Side-chain swaps in a minibinder against a Lampyrinae SWIM-type domain protein

A phenylalanine in a target loop marks the site considered here, beside a helix rich in valine and leucine. The target is a SWIM-type domain-containing protein from Lampyrinae, possibly a single domain of it, and the binder is a 66-residue miniprotein. All structures and binding effects described are computed, not measured.

Target sequence: MALVRELSFALLNDAEESYKQNGKFLEEVLQSLHDVFGEVFVKSADFLETGEVVRYETPNAIRAVLKVGNKKEVYTLFDDINFCHCGTFARVLSGEGLLTCEHVLAARLARISGRMKVNRLTDLQYVEFVSDLVDYIKE

Starting binder: MSEELRKILEIAKELIEDFRENYGKPSYNSEFLIHILKDLVGIAEDEGFDAEEVEDAMEDVIELLS

Predicted complex (target, then binder):
Amino acid sequence: MALVRELSFALLNDAEESYKQNGKFLEEVLQSLHDVFGEVFVKSADFLETGEVVRYETPNAIRAVLKVGNKKEVYTLFDDINFCHCGTFARVLSGEGLLTCEHVLAARLARISGRMKVNRLTDLQYVEFVSDLVDYIKE
Amino acid sequence: MSEELRKILEIAKELIEDFRENYGKPSYNSEFLIHILKDLVGIAEDEGFDAEEVEDAMEDVIELLS
Repeated sequence: MALVRELSFALLNDAEESYKQNGKFLEEVLQSLHDVFGEVFVKSADFLETGEVVRYETPNAIRAVLKVGNKKEVYTLFDDINFCHCGTFARVLSGEGLLTCEHVLAARLARISGRMKVNRLTDLQYVEFVSDLVDYIKE
Repeated sequence: MSEELRKILEIAKELIEDFRENYGKPSYNSEFLIHILKDLVGIAEDEGFDAEEVEDAMEDVIELLS
């Protein structure tokens, strides 16, 4: 599982390089992503069209938190951490063979394709975001 | 001085205490927890607060998770 996960995220690095060169996701790249991530890829692509990936940064982009959500639910993520509190990610943790959830994947794809919205926060506002997350974790 | 900024280290300390009582709970991913703690400590130090007690507790948590 760890080796498969490493190779799968290497695919995302390759997809990013291809996007830099071509200005779009090539069909062969999309097919590879679908082959590796399956239904999670399909859900992540839909999420990019119907939902929102927002990066909230403190001054000088020293710290950042991601909000990935739609009308029903919003999840808090951090760059480069493969974790989400959603039900799909619970299946990753239970060993059902899933590598990640649609929210983590959507956030990475949004970063690759320049579809991530960026909002600025003060340190106080950032602490408020993190405090809400802490309250969620503790309950 | 902002009340929220004064509470930064309290939030971090409470999170560490809750983790110790509930570790193994699915909502506690180690990378996620450590990231949150480092952000809170970093902001507190930027604002001039003494974070030594919380940093020591955080290092204990990091060692436990290693």

That phenylalanine is the target's Phe78, and the neighboring helix includes Asp123 through Asp135. The binder meets them with its first and second helices. Each step is compared with the working design, the best so far, which is initially the starting binder.

Step 1 is Phe32Asn/Asp39Asn/Ile43Val, in the binder's second helix. Phe32 touches the target's Thr76, Phe78, Phe83, His85 and Leu133. Asp39 lies against Arg63 and hydrogen-bonds to Tyr126, while Ile43 touches both, plus Asp123 and Val127. The combination is likely very detrimental to binding. No reliable complex emerges, perhaps because an aromatic ring and a charge disappear together.

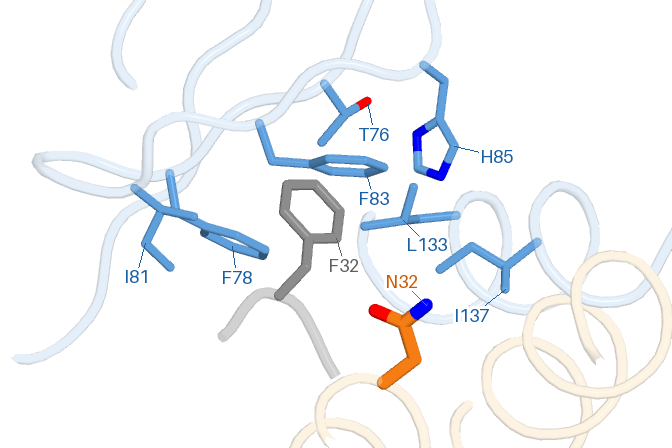
Phe32Asn, overlaid on the earlier pose near target Phe78, Phe83 and His85, with the old side chain gray, the new one orange and target residues blue. Each close-up shows one of several predicted models, with close polar atoms joined by dashes; the text follows the consensus of the predictions, so the two can differ.

Step 2, Asn22Ser, shortens a first-helix residue with no persistent target contact. The complex is predicted to be weaker. Ser22 makes no lasting contact either, but binder Tyr28 leaves target Ile137 and binder Leu40 leaves Val130, suggesting an indirect effect.

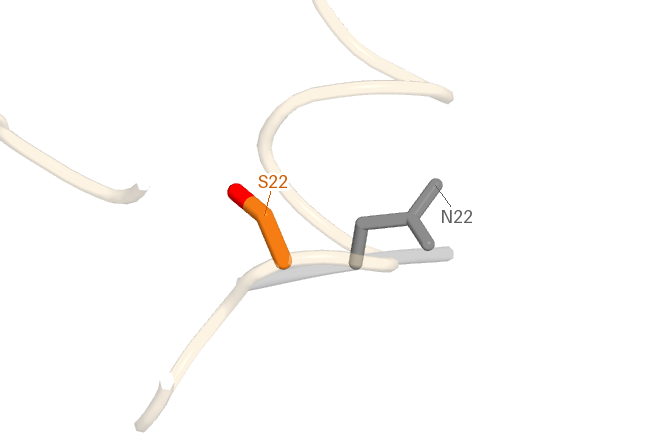
Asn22Ser, with the old binder overlaid on the new pose and no target residue close enough to draw.

Step 3, Leu15Ala, trims a first-helix residue resting on the target's Val134. The predicted effect is strongly unfavorable. Ala15 still reaches Val134, while binder Ile36 gains Val130 and Leu40 moves from Val130 to Val127. The helices may settle differently in this sequence, though the contacts hardly explain so large a loss.

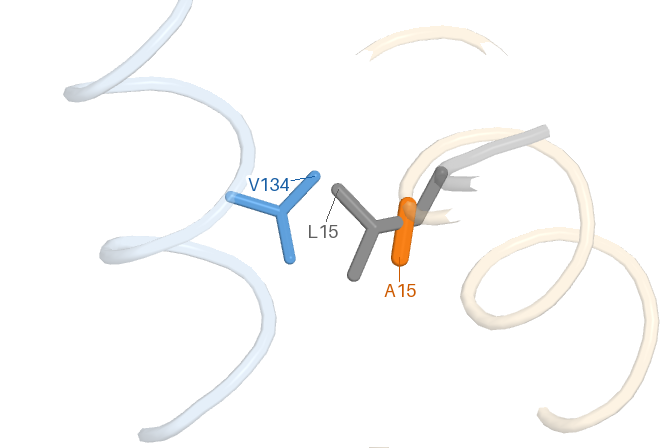
Leu15Ala beside target Val134.

Step 4 is Asp18Lys/Gly24Tyr/Tyr28Glu. Asp18, in the first helix, touches the target's Lys138; in the binder's loop, Gly24 has no regular partner and Tyr28 touches Ile137. The set is likely detrimental to binding. The binder shifts, with Lys18 against Val134 and Ile137, Tyr24 unpartnered, and Glu28 in a salt bridge with target Arg5. These gains may not repay the loss of binder Glu14's salt bridge to Lys138 and Ser27's backbone hydrogen bond to His85.

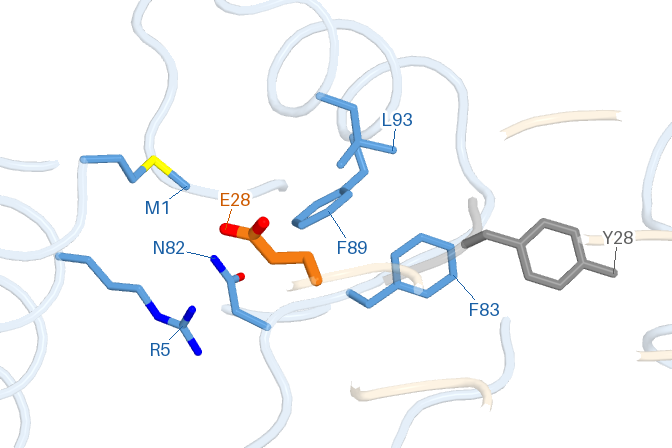
Tyr28Glu near target Arg5, Phe83 and Leu93, with the old binder overlaid on the new pose.

Step 5 is Asp18Glu/Asn29Ser/Phe32Ile. Asp18 touches the target's Lys138, Asn29 in the second helix touches Phe83, and Phe32 sits among the loop aromatics. A weaker complex is predicted. Glu18 and Ser29 keep those partners, while Ile32 gains Ile81 and Ile137 but loses Thr76 and His85. A branched side chain may fit less well than a flat ring, although no swap is isolated here.

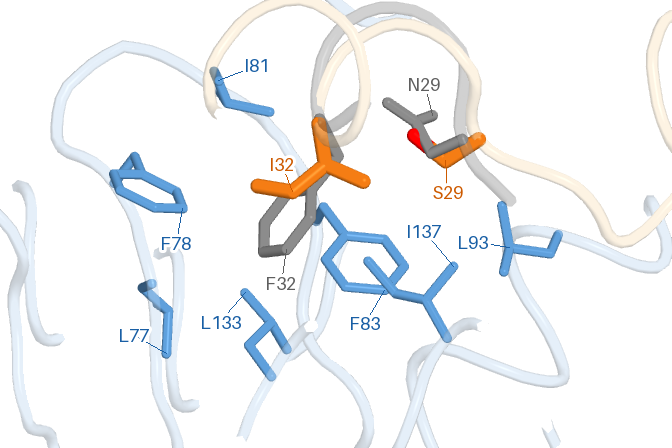
Phe32Ile and Asn29Ser near target Phe78, Ile81, Phe83 and Leu133.

Step 6 makes Phe32Asn alone, replacing the ring that spans the target's Phe78, Phe83, His85 and Leu133. The computed effect is unfavorable. Asn32 reaches only Phe78 and Ile81, and the bonds from binder Glu14 and Ser27 vanish. A small amide probably covers this largely nonpolar patch poorly.

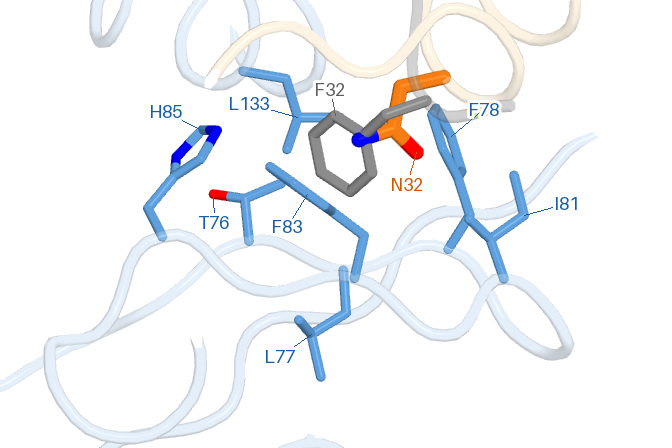
Phe32Asn among target Phe78, Ile81, Phe83 and His85.

Step 7 makes Ile43Val alone, where the binder touches the target's Arg63, Asp123, Tyr126 and Val127. It is likely neutral for binding and is not kept. Val43 loses only Tyr126, so the extra carbon of isoleucine seems dispensable.

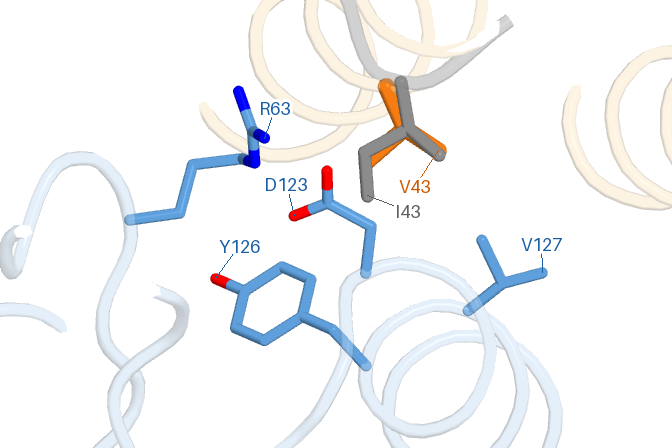
Ile43Val beside target Arg63, Asp123, Tyr126 and Val127.

Step 8, Phe32Asp, replaces the binder's ring between target Phe78, Phe83 and Leu133 with an acid. The complex is predicted to be much weaker, and the binder cannot be placed reliably. Burying a carboxylate there would cost it its water, which may explain why it fares worse than asparagine.

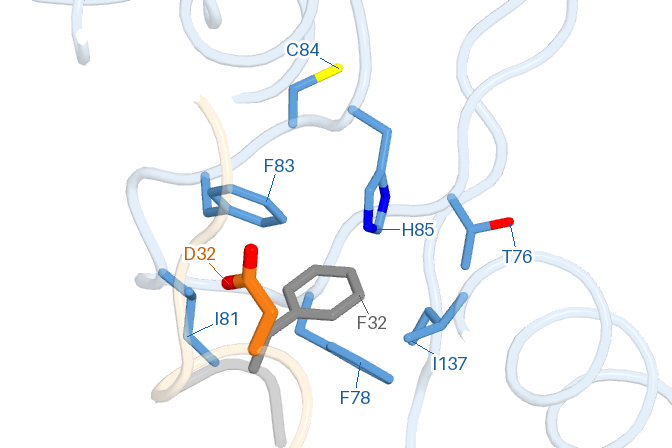
Phe32Asp, overlaid on the earlier pose near target Phe78, Phe83 and His85.

Step 9 is Leu15Ala/Asp18Lys/Ile43Val. The outgoing residues touch the target's Val134, Lys138 and the patch around Val127, respectively. The predicted effect is favorable, and this becomes the working design. Ala15 retains Val134, and Val43 again gives up Tyr126. Lys18 lies along Val134 and Ile137 and hydrogen-bonds to the backbone of Val134 and Asp135, though binder Glu14 loses its salt bridge.

An amine suits the exposed carbonyls at the end of a helix, and the smaller Ala15 may help it approach. Since Ala15 alone was costly and Lys18 also appeared in step 4, the gain is best assigned to the combination.

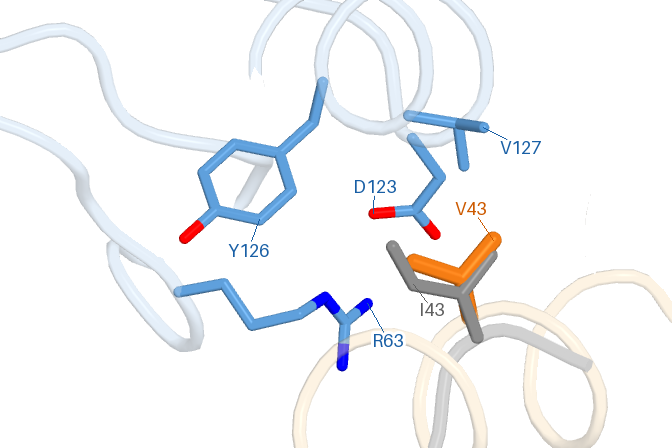
Ile43Val, one of the swaps in this step, beside target Arg63, Asp123, Tyr126 and Val127.

Step 10, Val43Ile, reverses a swap at a position touching the target's Arg63, Asp123 and Val127. It is likely neutral, so Val43 stays. Ile43 recovers Tyr126, again suggesting that this contact matters little.

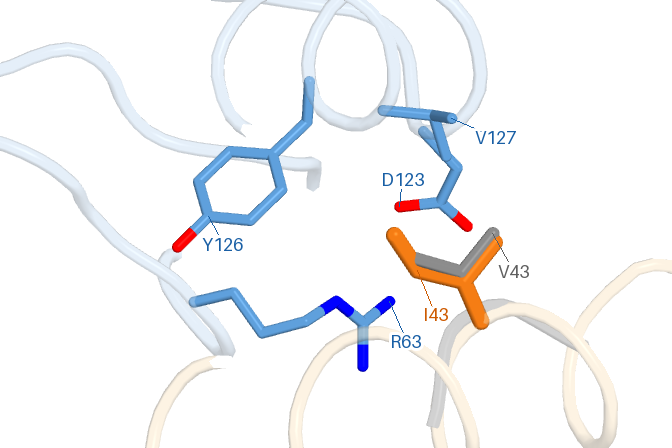
Val43Ile beside target Arg63, Asp123, Tyr126 and Val127.

Step 11, Ile36Phe, enlarges a second-helix residue nestled among the target's Phe78, Val130, Leu133 and Val134. The modelled complex is weaker. Phe36 keeps these partners, but binder Ala15 loses Val134, Leu40 loses Val130, and Lys18 loses its hydrogen bond to Asp135. The ring probably props the surfaces apart.

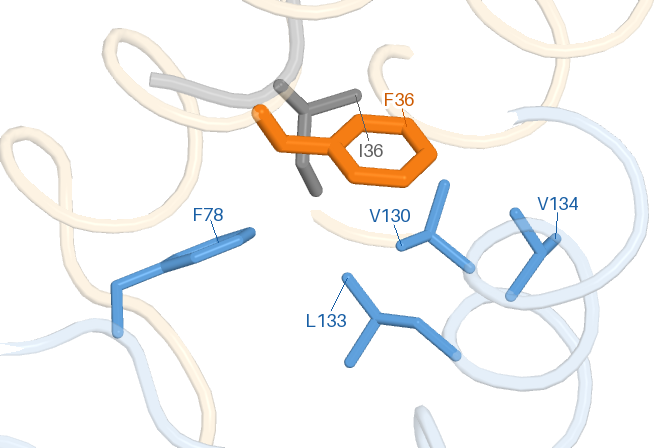
Ile36Phe among target Phe78, Val130, Leu133 and Val134.

Step 12 is Ile11Glu/Asp39Tyr/Leu40Val. Ile11, in the first helix, touches the target's Ser131; Asp39 engages Arg63 and Tyr126; and Leu40 covers Val127 and Val130. The predicted effect is strongly unfavorable, with no dependable binding mode. A partly buried new charge, a bulky replacement for the acid and a shorter nonpolar side chain could each contribute.

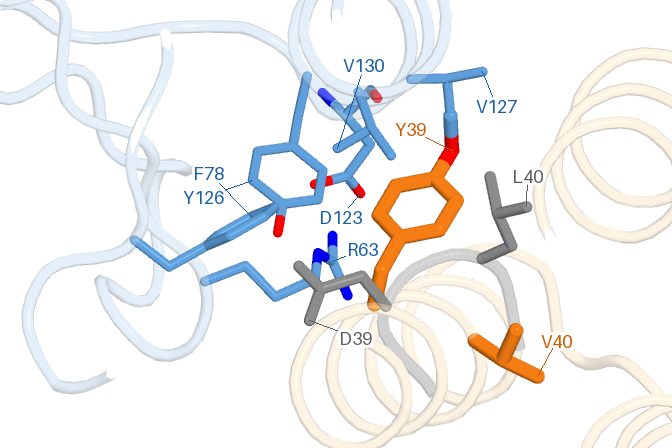
Asp39Tyr and Leu40Val near target Arg63, Tyr126, Val127 and Val130.

Step 13, Asp46Asn, neutralizes a second-helix residue that forms a salt bridge with the target's Arg63 but also lies near the like-charged Asp123. It is likely detrimental to binding. Asn46 hydrogen-bonds to Asp123 and gives up the bridge, which was apparently worth more than the new bond and the relief of repulsion.

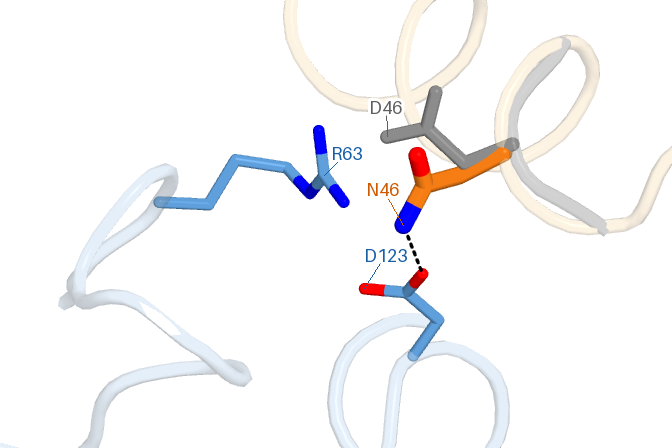
Asp46Asn beside target Arg63 and Asp123.

Step 14, Lys18Arg, alters the binder residue bonded to the backbone of target Val134 and Asp135. The complex is predicted to be about as tight, and Lys18 stays. Arg18 lacks those bonds and rests against Ile137 and the like-charged Lys138. The bonds therefore seem inessential, and a long basic side chain may be enough.

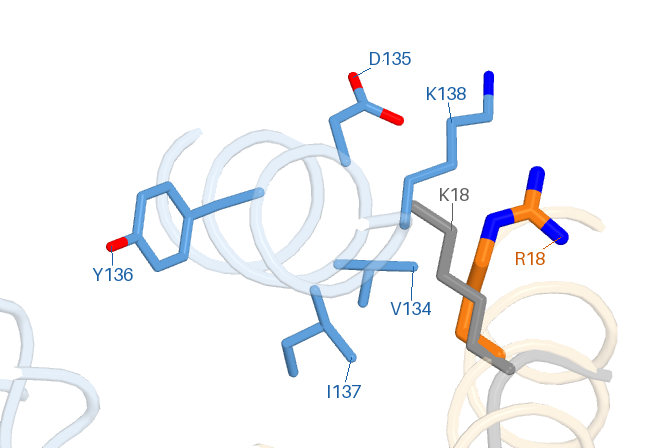
Lys18Arg near target Val134, Asp135, Ile137 and Lys138.

Step 15 is Ile11Tyr/Lys25Met/Glu31Gly. Ile11 touches the target's Ser131, Lys25 in the binder's loop touches Glu139, and Glu31 in the second helix touches Ile81. The computed effect is strongly unfavorable, leaving the binder's position uncertain. Crowding by tyrosine, loss of a positive charge and helix loosening by glycine are all plausible causes.

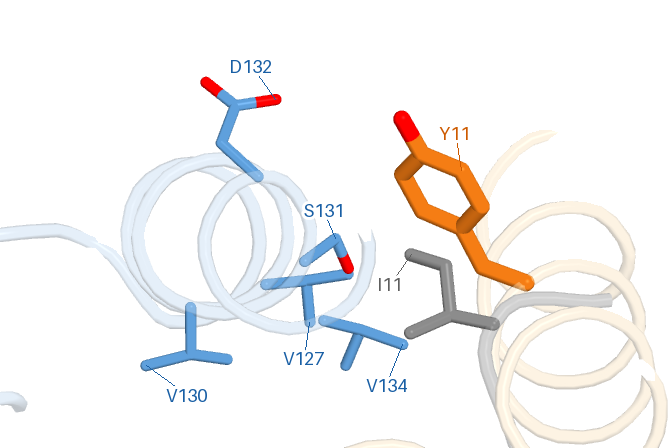
Ile11Tyr near target Val127, Ser131 and Val134.

Step 16, Phe19Tyr, adds a hydroxyl to a first-helix residue with no sustained target contact. It is likely beneficial for binding and is kept. Tyr19 has no lasting target partner either, but binder Lys18 and Glu21 now touch Glu139, while Phe32 loses Leu77 and Leu40 loses Val130. Binder Glu17 also nears the like-charged Glu139. These mixed changes do not clearly explain the gain, which may be indirect.

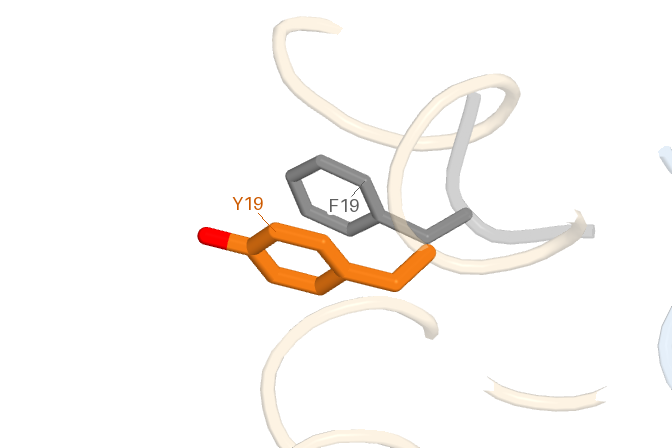
Phe19Tyr, with no target residue close enough to draw.

The best design overall carries Leu15Ala/Asp18Lys/Phe19Tyr/Ile43Val. It is predicted to bind far better than the starting binder, with a confidently modelled interface.

Final binder: MSEELRKILEIAKEAIEKYRENYGKPSYNSEFLIHILKDLVGVAEDEGFDAEEVEDAMEDVIELLS

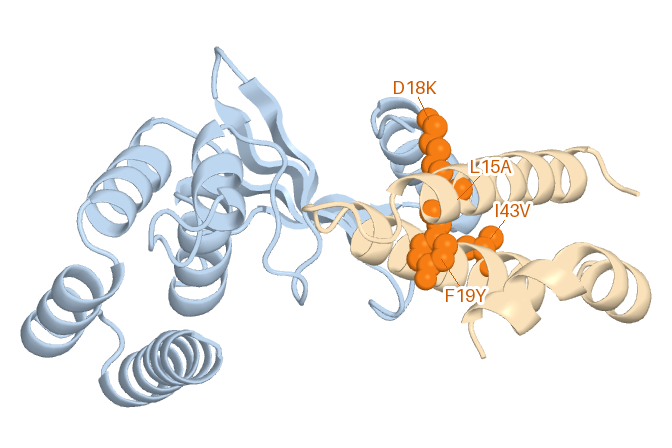
The final complex, with the target pale blue, the binder pale orange and side chains that differ from the start as orange spheres.

The predictions favor a binder with a closely fitted nonpolar center. Position 32 does best with an aromatic ring among the target's Phe78, Phe83, His85 and Leu133, and position 36 with isoleucine against Val130 and Val134. Either valine or isoleucine serves at 43. Ile11 and Leu40 are prudent to retain, as is Asp39, although each was changed only in combinations.

At the edges, the predictions favor an acid at binder position 46 for the target's Arg63, and lysine or arginine at 18 near Ile137, accompanied by Ala15. Away from direct contact, Tyr19 is preferred to phenylalanine. They argue against a small polar or acidic residue at 32, a bulky ring at 36, neutralizing Asp46, shortening Asn22 to serine, and trimming Leu15 on its own.